Mutating a minibinder against odorant binding protein 29

The target is odorant binding protein 29 from Cylas formicarius.

Target sequence: MRAFILFAFVYSVTCQMKFSPEDLQIIMKHNPECQKESNAQQSMIMGVIQGQFVEDPALKKHILCLGKKLNYIDEDGKFDADVIREKLAQSISDSGKIEDLIGKCLTEKETAEETAYQSIKCMFDNLK

Starting binder sequence: GISKEEFRRIIEEAYEKLKKRGISRATALLIIYFAGLEAIEDDEEREEFIEVALEFVEEVMAQQ

All structures and effects on binding described here are inferred by computation, and none has been measured.

What happens if the binder takes I31R and I32V in its second helix? The pair is predicted to destabilize the complex. Binder I31 rests against target Y11, whereas arginine lies against V13 and hydrogen bonds to the target backbone at S12, V13 and C15. Position 32 has no lasting contact either way, and binder S24 loses its backbone hydrogen bond to target Q16. The new bonds may not repay the cost of drawing a charge out of water.

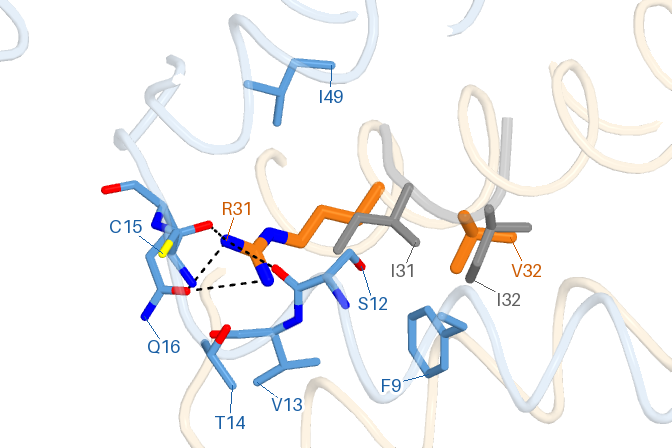
I31R and I32V near target S12, V13 and C15, with old side chains gray, new ones orange and target residues blue. Throughout, dashed lines are the polar contacts of just the one model drawn; the text goes by what most predictions agree on, which may be fewer bonds.

How does L37W, farther along that helix, fare? It is predicted to destabilize the complex. Leucine only grazes target N31 and Q42, while the larger tryptophan presses against P32 and Q42. Binder Y33 gains a hydrogen bond to target N31, but the backbone bond from binder S24 to target Q16 disappears, perhaps offsetting the gains.

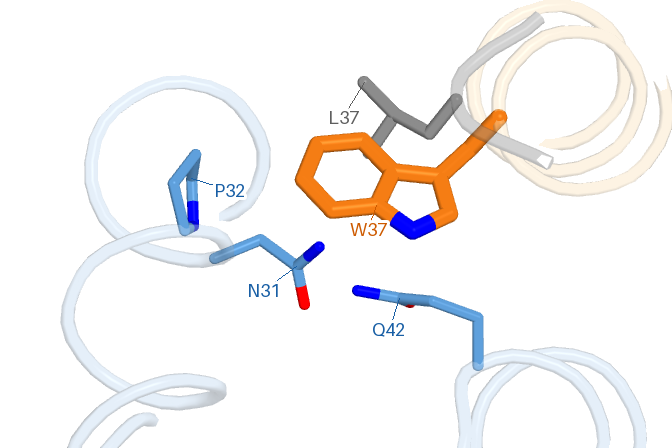
L37W beside target N31, P32 and Q42.

What about E13Y in the first helix with L54R in the third? This design is predicted to destabilize the complex. Binder E13 skims target I5, and tyrosine finds no steady partner. Binder L54 makes a hydrophobic contact with target M28, but arginine merely brushes M28 and K29, a plausible source of the loss.

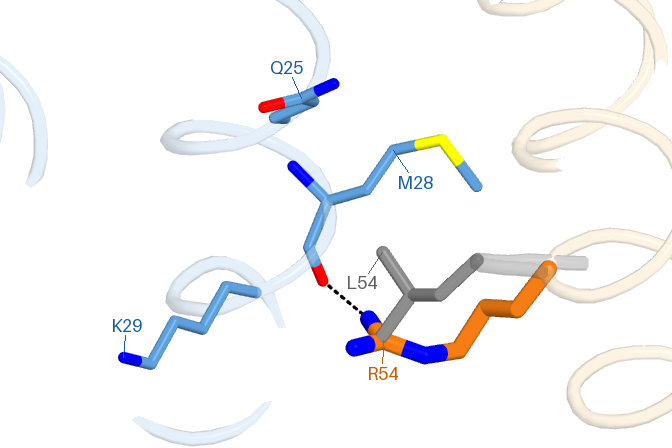
L54R with target Q25, M28 and K29.

Suppose the second helix receives I31L and L37A: what follows? Destabilization is predicted. Binder residue 31 leaves target Y11 for M46, I49 and Q50, and binder A37 sits against target Q42. Binder Y33 and E38 gain contacts with target N31 and S43, respectively, while S24 loses its backbone bond to target Q16. Even swaps among nonpolar residues can rearrange an interface.

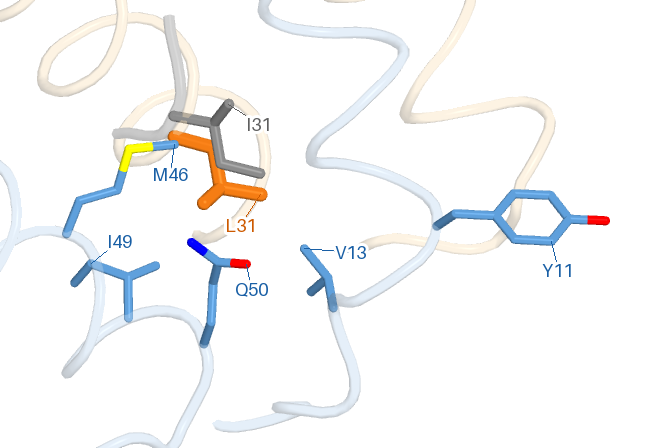
I31L among target Y11, M46, I49 and Q50.

What would you expect from L30S and Y33L, in the middle of that helix? They are predicted to destabilize the complex greatly. In the parent sequence, L30 nestles among target F19, L24 and I49, while Y33 lies against target M28 and N31 and hydrogen bonds to the M28 backbone. The variant cannot be placed reliably, but serine offers little hydrophobic surface and leucine lacks tyrosine's hydroxyl, so either could contribute.

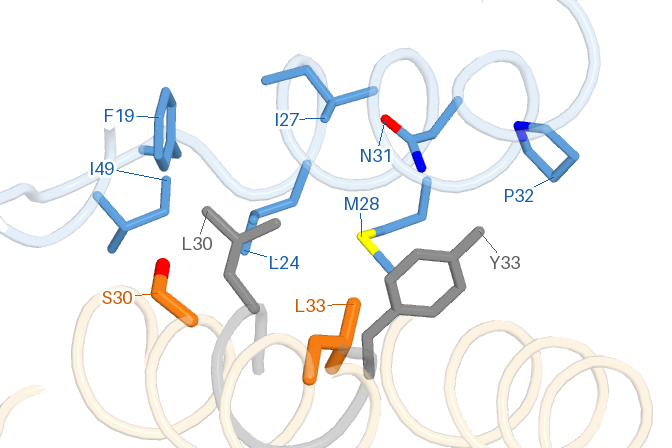
L30S and Y33L with target F19, L24, M28, N31 and I49.

And T27I, near the start of the second helix? Predicted stability is essentially unchanged, so the parent sequence stays. Threonine's hydrogen bond to the backbone of target M17 gives way to nonpolar contact with V13, C15 and F19. Binder A26 also meets target F19, while S24 loses its backbone bond to target Q16. The gains and losses appear to cancel.

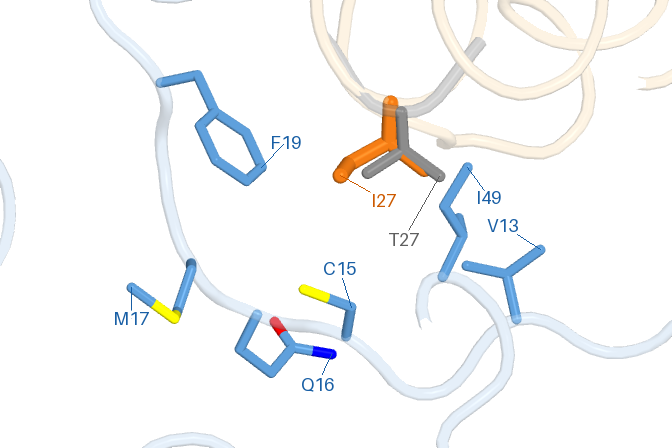
T27I near target V13, C15, M17 and F19.

Where do L29F and F34R, in the same helix, lead? The prediction is a severely destabilized complex. Binder L29 touches target L24, and binder F34 fits among target N31, Q42, I45, M46 and I49. The variant's position is too uncertain to read new contacts. A charge in that largely hydrophobic patch may be costly, though the bulkier ring at 29 could also interfere.

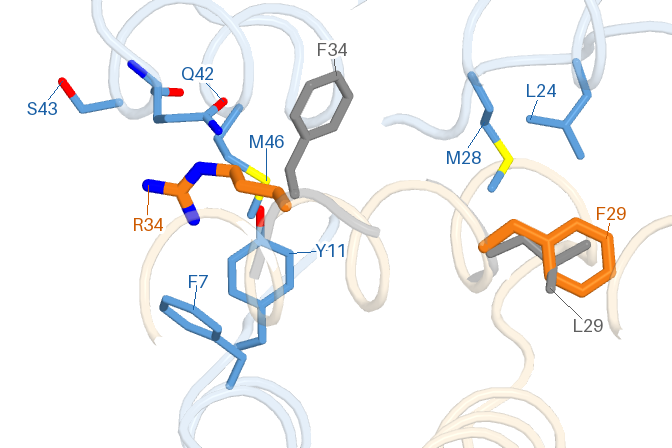
F34R and L29F, laid onto the parent sequence's pose, with target L24, M28, Q42 and M46.

What comes of E5A in the first helix and S24N in the loop after it? The pair is predicted to stabilize the complex, and this design becomes the parent sequence. Position 5 has no persistent target contact before or after. Asparagine, small and polar like serine, keeps both the backbone and side-chain hydrogen bonds to target Q16, and binder A26 now settles against target F19. The loop may sit more comfortably, but neither mutation can be credited alone.

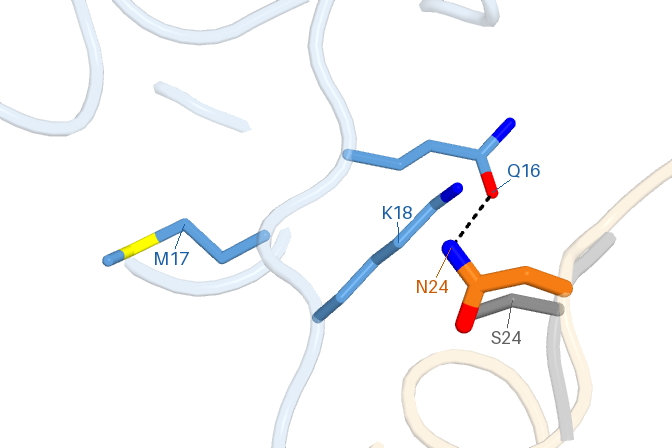
S24N beside target Q16, M17 and K18.

What does L30A do on its own? It is predicted to destabilize the complex. Leucine here contacts target F19, L24 and M28, whereas alanine reaches only M17. Binder A26 and V57 lose target F19 and L24, respectively, although new contacts form with target Q16 and Q25. Alanine seems too small to fill this hydrophobic space.

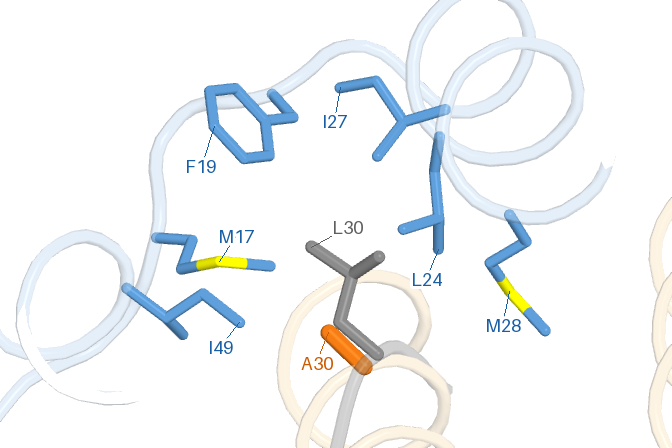
L30A with target M17, F19, L24 and M28.

How about A26S, early in the second helix? This mutation is predicted to stabilize the complex greatly, and it joins E5A and S24N in the parent sequence. Serine keeps alanine's contact with target F19, adds one with L24, and hydrogen bonds to the F19 backbone. Binder N24 trades its side-chain bond to target Q16 for contact with K18. The added hydroxyl probably anchors the helix to the target's loop while demanding little extra room.

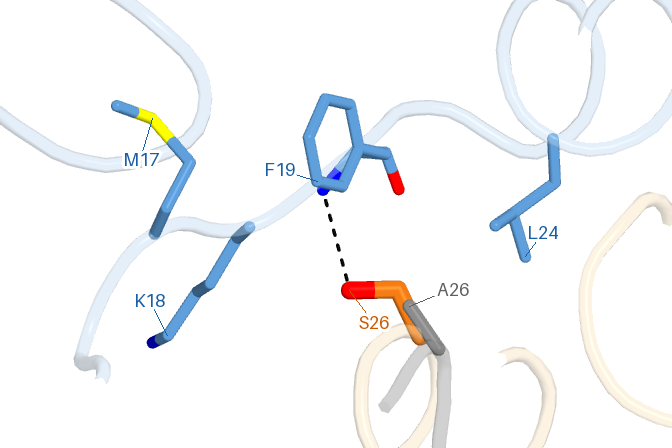
A26S near target K18, F19 and L24.

What if I31R is now paired with I50T in the third helix? Together they are predicted to destabilize the complex. Binder residue 31 gives up target Y11, bonds to the F9 backbone and lies against M46 and I49, nonpolar neighbors that probably suit arginine poorly. Binder residue 50 stays marginal, grazing target M28 and P32 before and only M28 after.

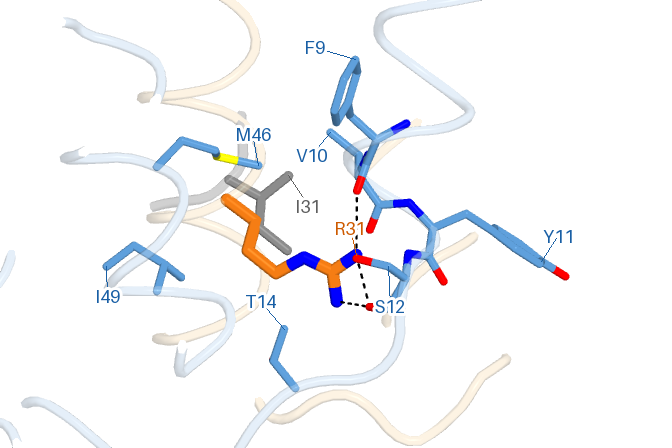
I31R among target F9, Y11, M46 and I49.

What is the effect of K17F in the first helix with G36Y in the second? A large destabilization is predicted. Neither original residue holds a target contact. The phenylalanine meets target F7 and V10, and the tyrosine skims target R2, A3 and L6. These contacts do not explain the loss, though a large ring replacing glycine might strain the binder's fold.

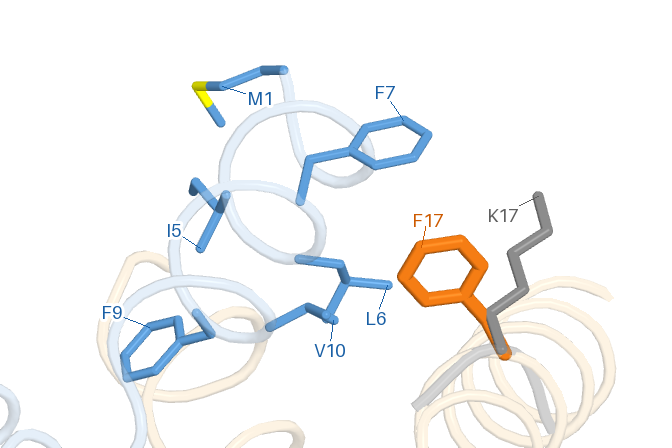
K17F beside target F7 and V10.

And L18M with A35F, in those same two helices? This design is predicted to destabilize the complex. Binder residue 18 has no regular partner either way, while residue 35 extends from target F7 alone to A3, F4, F7, F9 and M46. Touching more residues need not mean fitting better, and the ring may crowd a space that suits alanine.

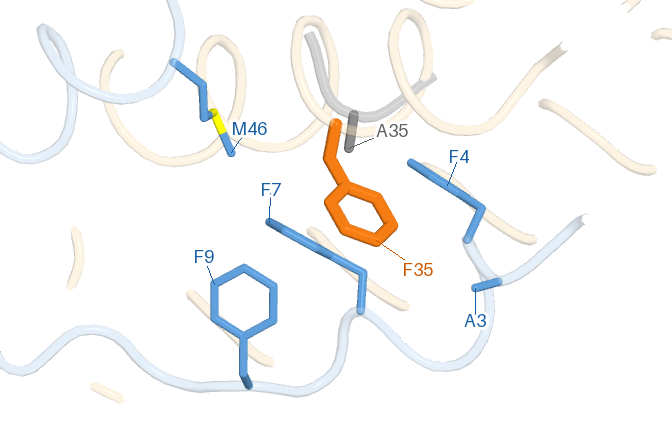
A35F among target A3, F4, F7, F9 and M46.

How does the second helix take Y33I and E38M? They are predicted to destabilize the complex sharply. In the parent sequence, Y33 engages target M28 and N31, and E38 leans on target Q42. No dependable placement emerges for the variant. Isoleucine cannot supply tyrosine's hydrogen bond to the M28 backbone, but the methionine may share responsibility.

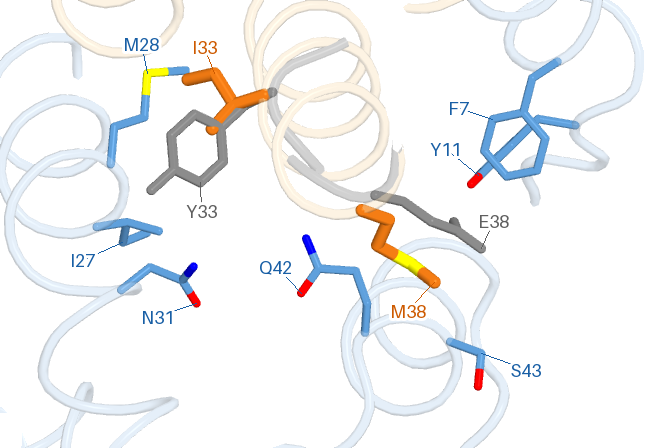
E38M and Y33I, laid onto the parent sequence's pose, with target M28, N31 and Q42.

What would you guess for E13M and L54Q, in the first and third helices? The complex is predicted to be strongly destabilized. Binder residue 13 lacks a steady contact in both designs. Leucine at 54 touches target Q25 and M28, while glutamine retains only M28. A polar amide may suit that methionine less well, although so modest a contact change hardly explains the size of the effect.

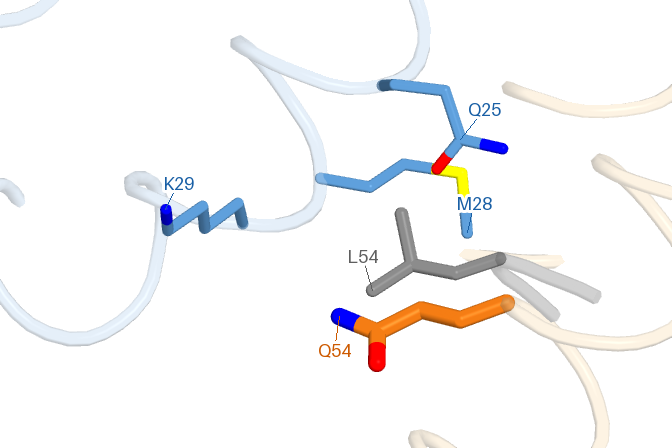
L54Q with target Q25, M28 and K29.

Back in the loop, what does N24P bring? It is predicted to destabilize the complex greatly. Both residues rest against target K18, so the contacts offer no explanation. Proline restricts the backbone and removes its amide hydrogen, which may disfavor the shape this loop needs.

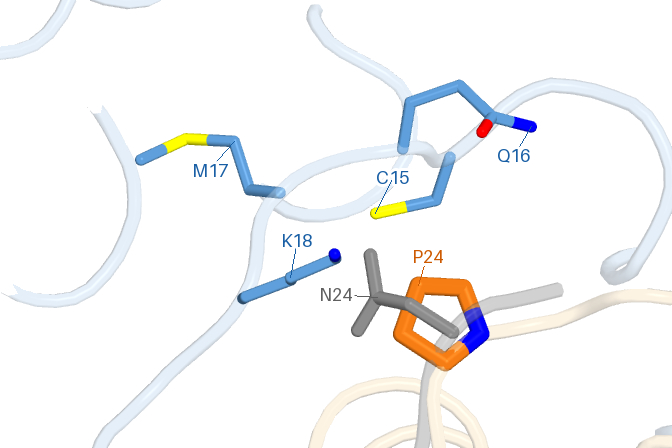
N24P near target Q16, M17 and K18.

What follows from I2V near the binder's N terminus together with L30M? The pair is predicted to destabilize the complex by a wide margin. Binder residue 2 goes from brushing target R2 to contacting M1. Methionine at 30 keeps target L24 and I49 but exchanges F19 for I27, and binder N24 shifts from target K18 back to Q16. Losing F19 may matter, though the two mutations cannot be separated.

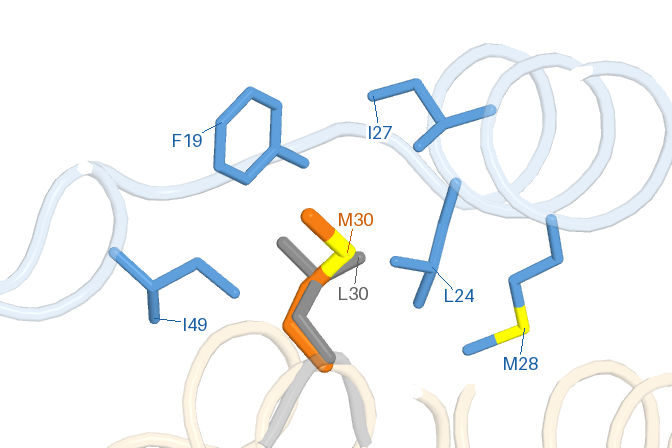
L30M with target F19, L24, I27 and I49.

What happens with the neighboring mutations Y33E and F34E? They are predicted to destabilize the complex. Binder E33 still touches target M28 but loses the bond to its backbone, while binder E34 keeps target I45, M46 and I49 but loses its backbone bond to Q42. Both glutamates hydrogen bond to target N31, and binder G22 and N24 gain backbone bonds to target Q16. These gains probably fall short of paying for charges on a nonpolar surface.

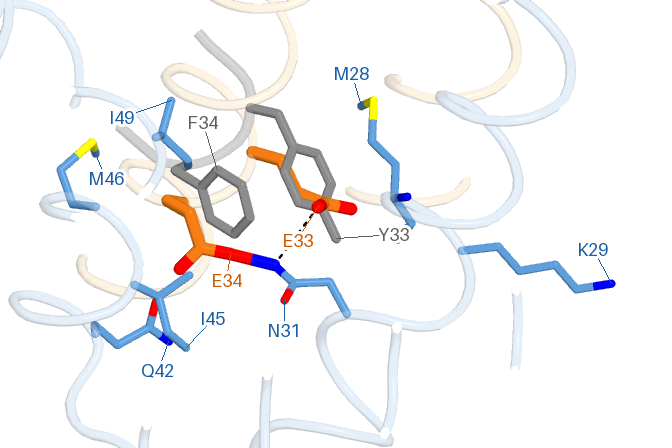
F34E and Y33E among target M28, N31, I45, M46 and I49.

The best design overall carries E5A, S24N and A26S, and is predicted to form a far more stable complex than the starting binder.

Final binder sequence: GISKAEFRRIIEEAYEKLKKRGINRSTALLIIYFAGLEAIEDDEEREEFIEVALEFVEEVMAQQ

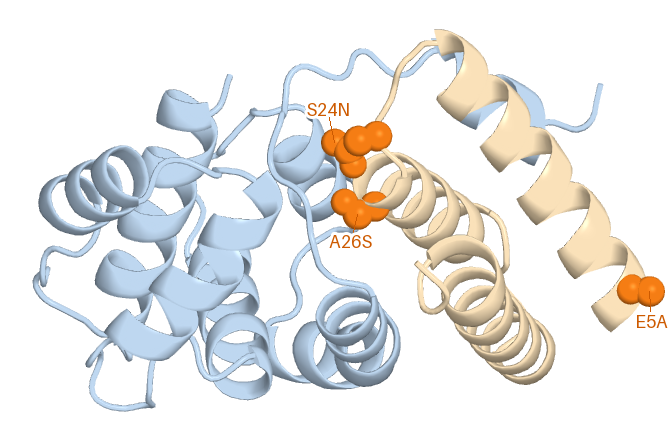
The final complex, with the target pale blue, the binder pale orange and the side chains changed by E5A, S24N and A26S as orange spheres.

What, then, does this target want from a binder? The predictions favor a largely hydrophobic second helix, with leucine at 30 against target F19, L24 and I49, isoleucine at 31 against Y11, tyrosine at 33 against M28 and N31, and phenylalanine at 34 against I45, M46 and I49. Leucine at binder position 54 appears to help cover target M28. Beside this core they favor small polar residues, most clearly serine at 26, bonded to the backbone of target F19. Asparagine at 24 is also favored, although its benefit was seen only together with E5A.

The predictions argue against shrinking binder L30, placing proline at 24 or placing tryptophan at 37. Less certainly, since the mutations came in pairs, they disfavor charges at binder positions 31, 33 and 34, aliphatic replacements for Y33, polar residues at 54 and large rings at 35 and 36.